How does a protein grip a surface where greasy side chains sit right beside charged ones? On this site of a minor tail protein from Vibrionaceae, the strands display valines and leucines among arginine, lysine and glutamate. A binder has to cover the hydrophobic parts without stranding a charge away from water or a partner.

The target sequence is: MTLPVFPPTIRLVMGYEEEVDLGVERTNMDGGIAKQRPKYSLPIVVRKAKVVAVSFADKTAFDRWYIDDLKGAAWFTYQDPLRAGGTVTARFKNPSLTWTMVAGQLWESNVEIESIGGL

The starting binder, a nanobody, is: QVQLQESGGGLVQAGGSLRLSCTVSGRTSNGHVLGWFRQAAGKGREFVAAMLWDLDVTYHTDSVKGRFTISKDSAKNTMYLQMNSLKPEDTAVYYCAHRGPGGNGLDLGNFDNWGQGTQVTVSS

Modelled complex:
Amino acid sequence: MTLPVFPPTIRLVMGYEEEVDLGVERTNMDGGIAKQRPKYSLPIVVRKAKVVAVSFADKTAFDRWYIDDLKGAAWFTYQDPLRAGGTVTARFKNPSLTWTMVAGQLWESNVEIESIGGL
Amino acid sequence: QVQLQESGGGLVQAGGSLRLSCTVSGRTSNGHVLGWFRQAAGKGREFVAAMLWDLDVTYHTDSVKGRFTISKDSAKNTMYLQMNSLKPEDTAVYYCAHRGPGGNGLDLGNFDNWGQGTQVTVSS
Repeated sequence: MTLPVFPPTIRLVMGYEEEVDLGVERTNMDGGIAKQRPKYSLPIVVRKAKVVAVSFADKTAFDRWYIDDLKGAAWFTYQDPLRAGGTVTARFKNPSLTWTMVAGQLWESNVEIESIGGL
Repeated sequence: QVQLQESGGGLVQAGGSLRLSCTVSGRTSNGHVLGWFRQAAGKGREFVAAMLWDLDVTYHTDSVKGRFTISKDSAKNTMYLQMNSLKPEDTAVYYCAHRGPGGNGLDLGNFDNWGQGTQVTVSS
């Protein structure tokens, strides 16, 4: 049983925004600095990313993968474009997939991809 | 801030060629886009071509497809527009423009920084 793999024909760019969340809980204390502790032993990492399809065929194949293989919510693997040899297990956090078409062939979509670890 | 400087414009006869350059300085983000726009006298500014910098994905508007080629030299932070088979209707001021990674589409409003422009004049 292997996870679905991010389609290799789809261009992926990221690295312009990453959020690392350890679930730190902060409690206000009388007369002093707030008490803090992490909730998670591994971080939840959310990355903003752009996916680009260079043809309608590639866009359509990504749609089928997103709908049929993931049902919008399943975990998948992708190759981290910023970290060599970095296979990341992740899922889409965006509530829906929105494409912007540029002149019939180029399709762009902003997505949010979350993982546990993968730094 | 991103700063853009165009060069390479000039006067050329129909059928001729020119290569425009756009040198980028300042901080850029992964996923930024550089584009070429042009504005003919008395007309609005229109999209010509773009490059999604980190992906090496390019797009050209239909009227220049096959005649113009966009390229880059990453070491020099420079984008080029090779313009071949020039026509009098290509006469315009050509602008280099930058779009951040969060933008979508190639409409004028998605580009946040602009060069000062370089004139291209194609005589018949």

All structures and binding outcomes here are computed, not measured. Residues are numbered sequentially along each chain, not by an antibody scheme. A script picks the changes and applies them to the best design so far, the baseline.

In the starting model, the binder's CDR2 loop supplies much of the hydrophobic contact: Leu52, Leu55, Val57 and Tyr59 together cover target Arg11, Val13, Val52, Val54 and Ala103. The CDR3 backbone hydrogen-bonds to target Lys50, Glu108 and Asn110, while binder Arg99 forms a salt bridge with that glutamate. From CDR1, Asn30 hydrogen-bonds to the backbone of target Met14.

The first design changes asparagine 104 to proline, and the binder is now predicted to bind far less readily. In CDR3, Asn104 hydrogen-bonds to target Lys50 and rests against target Thr100. The variant cannot be placed reliably on the target, so any explanation is an inference. Proline removes the polar side chain and restricts the backbone, which may distort a loop that makes several of its bonds through backbone atoms.

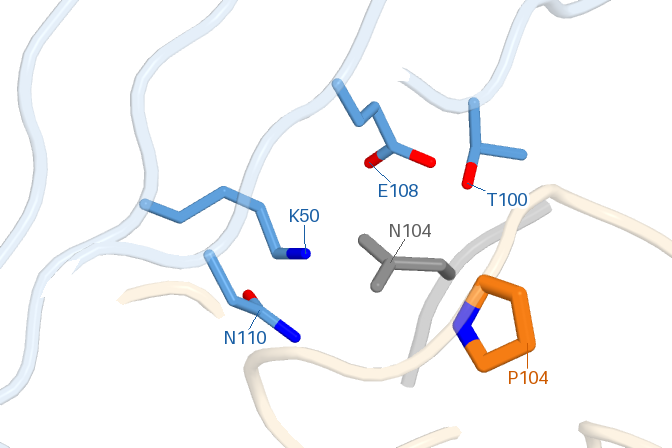
Asparagine 104 to proline, laid onto the baseline's pose near target Lys50, Thr100, Glu108 and Asn110, with the old side chain gray, the new one orange and target residues blue. Dashes in these pictures mark polar contacts in a single prediction; the discussion ignores those that don't recur across predictions.

The predicted consequence of glycine 102 to isoleucine plus leucine 106 to tyrosine is greatly weakened binding. In the baseline's CDR3, the Gly102 backbone bonds to target Asn110, and Leu106 lies against target Val102. No trustworthy bound structure emerges for the variant. Added bulk could crowd the loop at either position, and the pair doesn't tell us which.

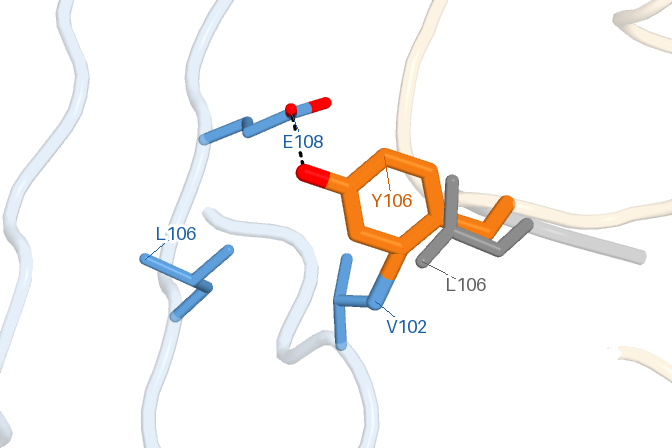
Leucine 106 to tyrosine, with target Val102, Leu106 and Glu108.

For aspartate 54 to glycine with tyrosine 59 to aspartate, the computed verdict is a large setback. Both lie in CDR2, where Asp54 only grazes target Val13 and Tyr59 leans on target Ala103. The variant's placement is uncertain. A carboxylate is plausibly a poor replacement for a ring beside a nonpolar patch, though the glycine could also loosen the loop.

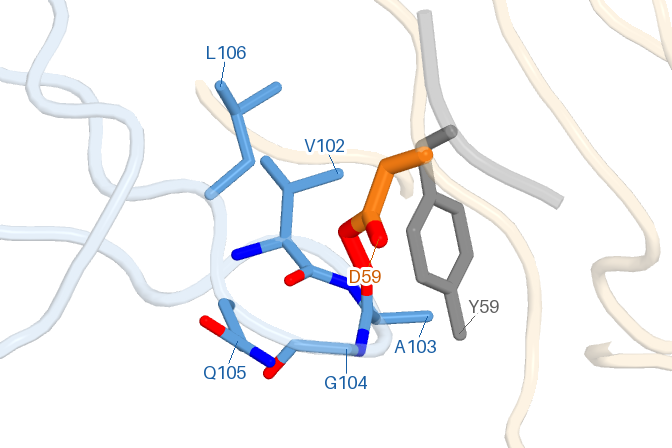
Tyrosine 59 to aspartate, beside the target stretch from Val102 to Leu106.

Set against the baseline, the glycine 105 to lysine variant is predicted to bind far worse. The backbone of binder Gly105 hydrogen-bonds to target Glu108, so a positive charge here might look attractive, yet the model finds no convincing complex. Glycine fits tight spaces and adopts backbone angles that other residues resist, and this part of CDR3 may need one of those abilities.

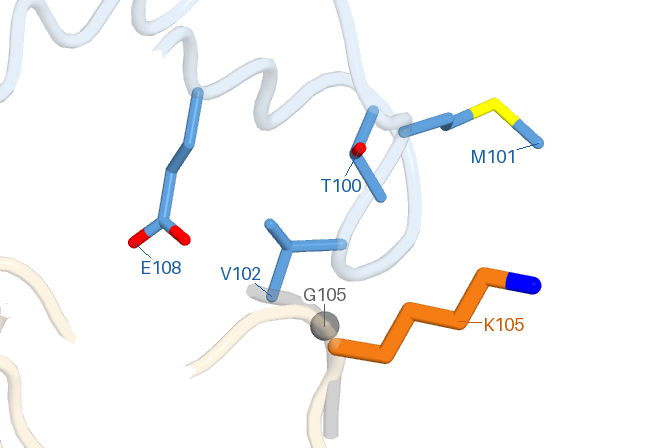
Glycine 105 to lysine, with target Thr100, Met101, Val102 and Glu108.

With leucine 52 to valine and leucine 106 to phenylalanine, the binder is expected to bind much less readily. The two leucines contact target Val52 and Val102, respectively, and their replacements have no dependable modelled position. The shorter valine may fail to reach its partner, or the ring may fit awkwardly in this setting. The starting design remains the baseline.

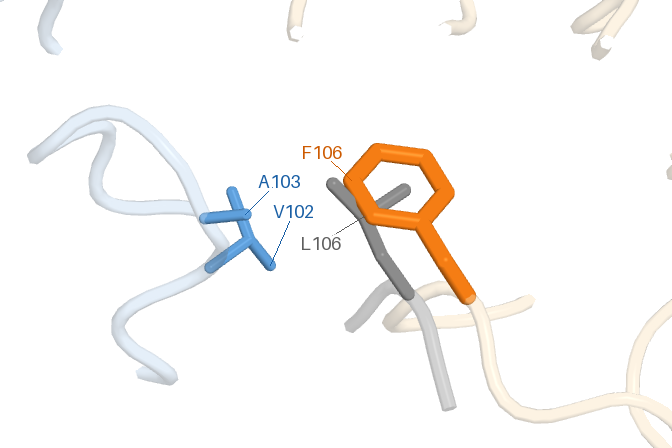
Leucine 106 to phenylalanine, with target Val102 and Ala103.

The modelled consequence of tyrosine 59 to histidine is strengthened binding. Where the tyrosine presses on target Ala103, the smaller histidine only brushes target Ala103 and Leu106. These lighter contacts don't explain the gain, although a compact ring may be easier to accommodate here. His59 is carried forward into the new baseline.

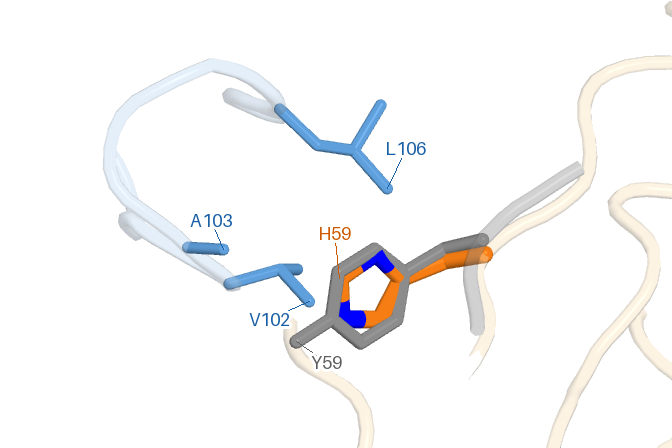
Tyrosine 59 to histidine, with target Val102, Ala103 and Leu106.

Leucine 52 to tyrosine together with leucine 106 to phenylalanine amounts to a predicted improvement. Binder Tyr52 keeps the contact with target Val52, extends to target Leu106 and Glu108, and hydrogen-bonds to the glutamate. Binder Phe106 spans target Val102 and Leu106, where leucine rested on the valine alone. Elsewhere, binder Asn30 loses its bond to target Met14.

Tyrosine seems well matched to this mixed surface, offering a ring to the hydrocarbon and a hydroxyl to the charge. Phe106 has now appeared in both a losing and a winning pair, which points toward position 52, but position 59 also differs between them, so neither change is isolated. Both join the baseline.

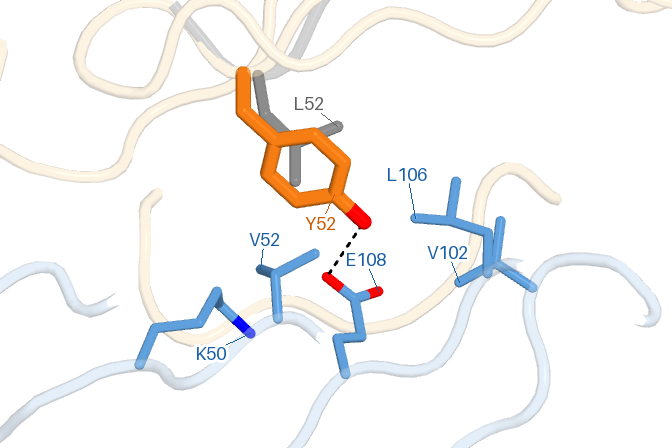
Leucine 52 to tyrosine, with target Lys50, Val52, Val102, Leu106 and Glu108.

Compared with this baseline, the asparagine 104 to aspartate variant has roughly equivalent predicted binding. Asparagine's hydrogen bond to target Lys50 and contact with Thr100 give way to a salt bridge with Lys50 and a hydrogen bond to target Asn110. Binder Asn30 also regains its bond to target Met14. However, the new carboxylate sits near target Glu108, and that repulsion may cancel the attraction. Asn104 stays.

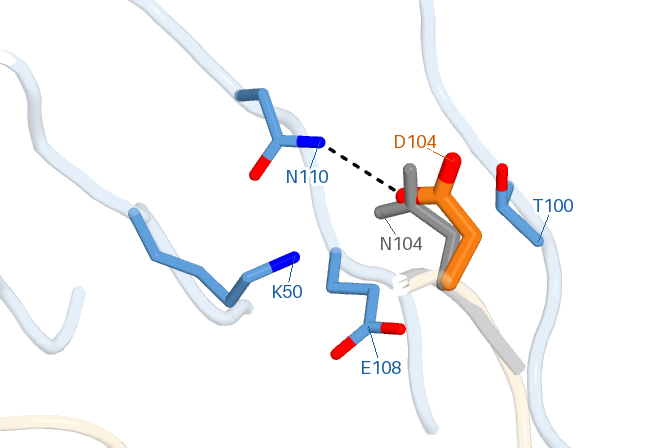
Asparagine 104 to aspartate, with target Lys50, Thr100, Glu108 and Asn110.

After asparagine 30 to glutamine and leucine 55 to aspartate, the binder is predicted to bind far less readily. Gln30 settles against target Tyr16 and Leu82, which the asparagine only skims. But Leu55 nestles among target Arg11, Val13 and Val52, whereas Asp55 keeps just a glancing touch on Val13 and forms no salt bridge with the arginine. Lost hydrophobic packing is the likelier cause, though the changes come as a pair.

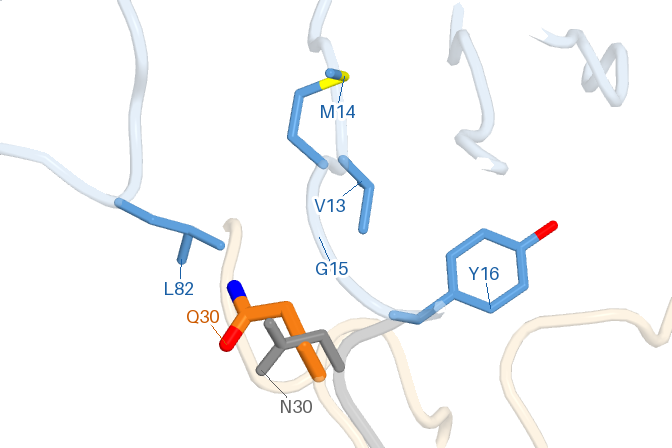
Asparagine 30 to glutamine, with target Val13, Met14, Tyr16 and Leu82.

The computed result of proline 101 to alanine plus glycine 103 to alanine is essentially preserved binding. Binder Ala101 lies against target Tyr16 as the proline does, and both positions keep their backbone hydrogen bonds to target Lys50. Such bonds need no particular side chain, provided the loop keeps its shape. With no clear gain, neither change is kept.

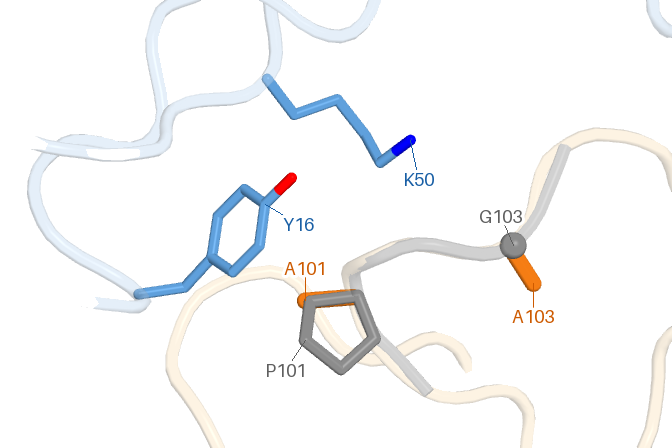
Proline 101 to alanine and glycine 103 to alanine, with target Tyr16 and Lys50.

For tyrosine 52 to lysine with arginine 99 to alanine, the prediction is a severe setback. The pair removes two partners of target Glu108, the tyrosine's hydroxyl and the arginine's charge, along with the ring covering target Val52 and Leu106. No reliable complex results. Binder Arg99 does sit near the like-charged target Lys50, but any relief from removing it appears insufficient, and the new lysine may meet similar repulsion.

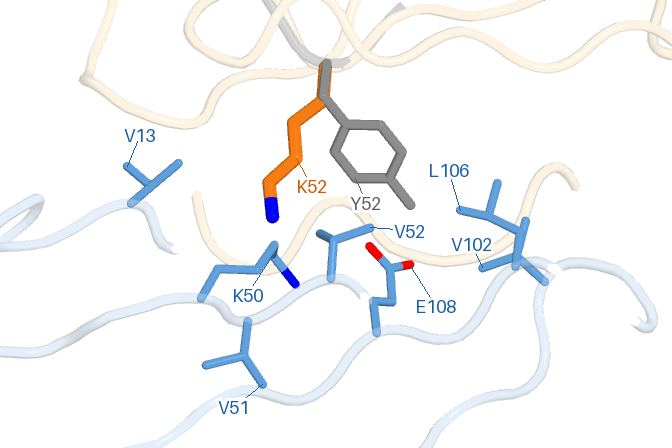
Tyrosine 52 to lysine, laid onto the baseline's pose near target Lys50, Val52, Leu106 and Glu108.

The design carrying valine 33 to threonine and glycine 102 to serine is computed to bind better than the baseline. Position 33, in CDR1, makes no consistent target contact before or after, and Ser102 keeps glycine's backbone bond to target Asn110. The differences appear elsewhere: binder Asn30 recovers its bond to target Met14, Asp54 closes onto target Val13, and Asn104 switches its hydrogen bond from target Lys50 to Asn110. This suggests a small resettling of the loops, for which either change could be responsible. Both are carried forward.

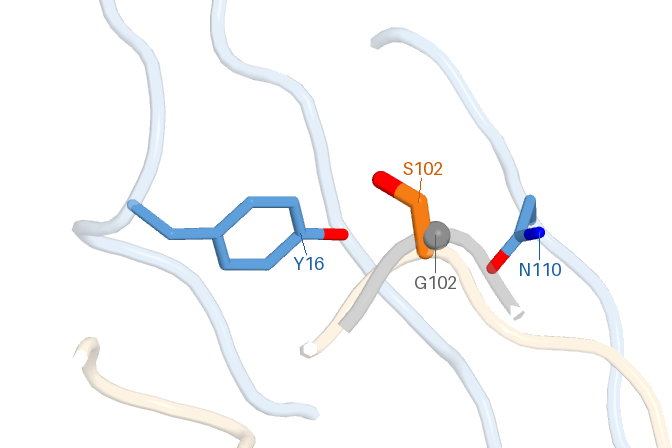
Glycine 102 to serine, with target Tyr16 and Asn110.

With serine 29 to proline and histidine 59 to tyrosine, the binder is expected to bind less readily. Pro29 loses serine's faint touch on target Tyr16. His59 by now rests on target Leu106, and tyrosine contacts both that residue and target Ala103. Meanwhile, binder Asp54 loses its packing against target Val13, and Asn104 swings back from target Asn110 to Lys50. The result agrees with the earlier preference for histidine, though the proline may contribute.

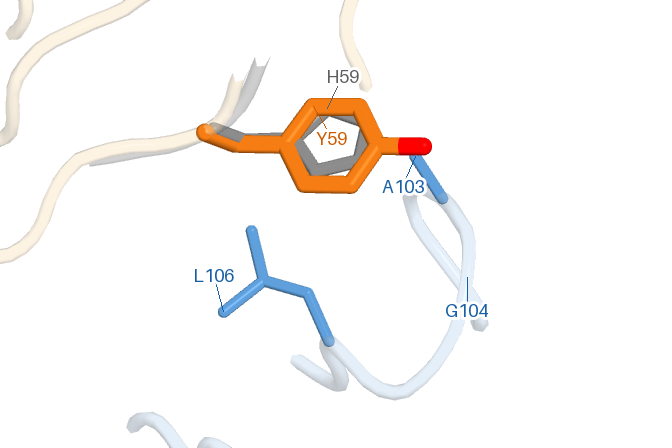
Histidine 59 to tyrosine, with target Ala103, Gly104 and Leu106.

The predicted effect of asparagine 30 to tyrosine and serine 102 to threonine is largely unchanged binding. Tyr30 trades the hydrogen bond to target Met14 for packing against target Val13, Tyr16 and Leu82, while Thr102 keeps the backbone bond to target Asn110. Binder Leu55 picks up target Leu12, but Asp54 loses its hold on target Val13. The exchanges seem to balance, and the baseline stands.

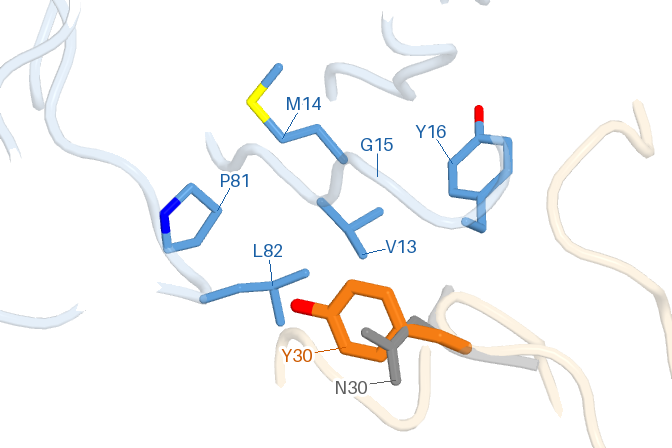
Asparagine 30 to tyrosine, with target Val13, Met14, Tyr16 and Leu82.

Weighed against the baseline, the design with tyrosine 52 to lysine and leucine 55 to phenylalanine is predicted to bind far worse. It replaces both the tyrosine that links target Val52, Leu106 and Glu108 and the leucine seated among target Arg11, Val13 and Val52, and its bound position is unresolved. Both designs containing Lys52 fare badly, which casts suspicion on the lysine, but phenylalanine could also be too bulky for its spot.

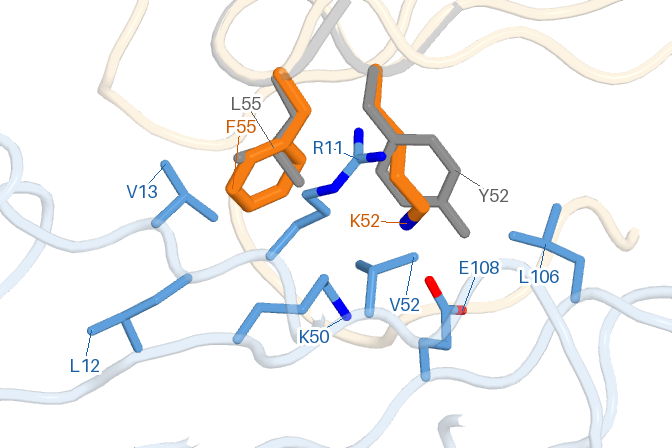
Leucine 55 to phenylalanine and tyrosine 52 to lysine, laid onto the baseline's pose near target Arg11, Val13, Lys50, Val52 and Glu108.

The best design overall carries valine 33 to threonine, leucine 52 to tyrosine, tyrosine 59 to histidine, glycine 102 to serine and leucine 106 to phenylalanine. It is predicted to bind far better than the start, and its interface is modelled with confidence.

Its sequence is: QVQLQESGGGLVQAGGSLRLSCTVSGRTSNGHTLGWFRQAAGKGREFVAAMYWDLDVTHHTDSVKGRFTISKDSAKNTMYLQMNSLKPEDTAVYYCAHRGPSGNGFDLGNFDNWGQGTQVTVSS

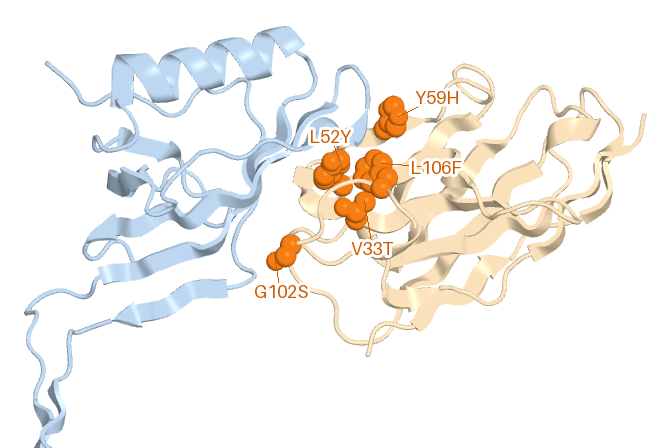
The whole final complex, with the target pale blue, the binder pale orange and the side chains that differ from the start as orange spheres.

Against this target, the predictions favor hydrophobic cover from CDR2 alongside a CDR3 that hydrogen-bonds through its backbone. On the binder, that means Leu55 and Val57 over the valines around target Arg11, and the aromatic pair Tyr52 and Phe106 over target Val52, Val102 and Leu106. Target Glu108 is met by the binder's Tyr52, Arg99 and Gly105 backbone. At binder position 59, histidine is preferred to tyrosine.

In CDR3, the predictions favor modest side chains: proline or alanine at 101, serine or threonine at 102, glycine or alanine at 103, asparagine or aspartate at 104, and glycine at 105. In CDR1, position 30 appears to accept either a hydrogen-bonding asparagine or a packing tyrosine.

The clearest things to avoid are proline at 104 and lysine at 105. Lysine at 52 and aspartate at 55 or 59 also look unfavorable, though each appears only alongside another change. No design that adds a charged side chain improves predicted binding, even with an opposite charge nearby. The better bet here is to extend nonpolar contact while keeping the existing polar partners in place.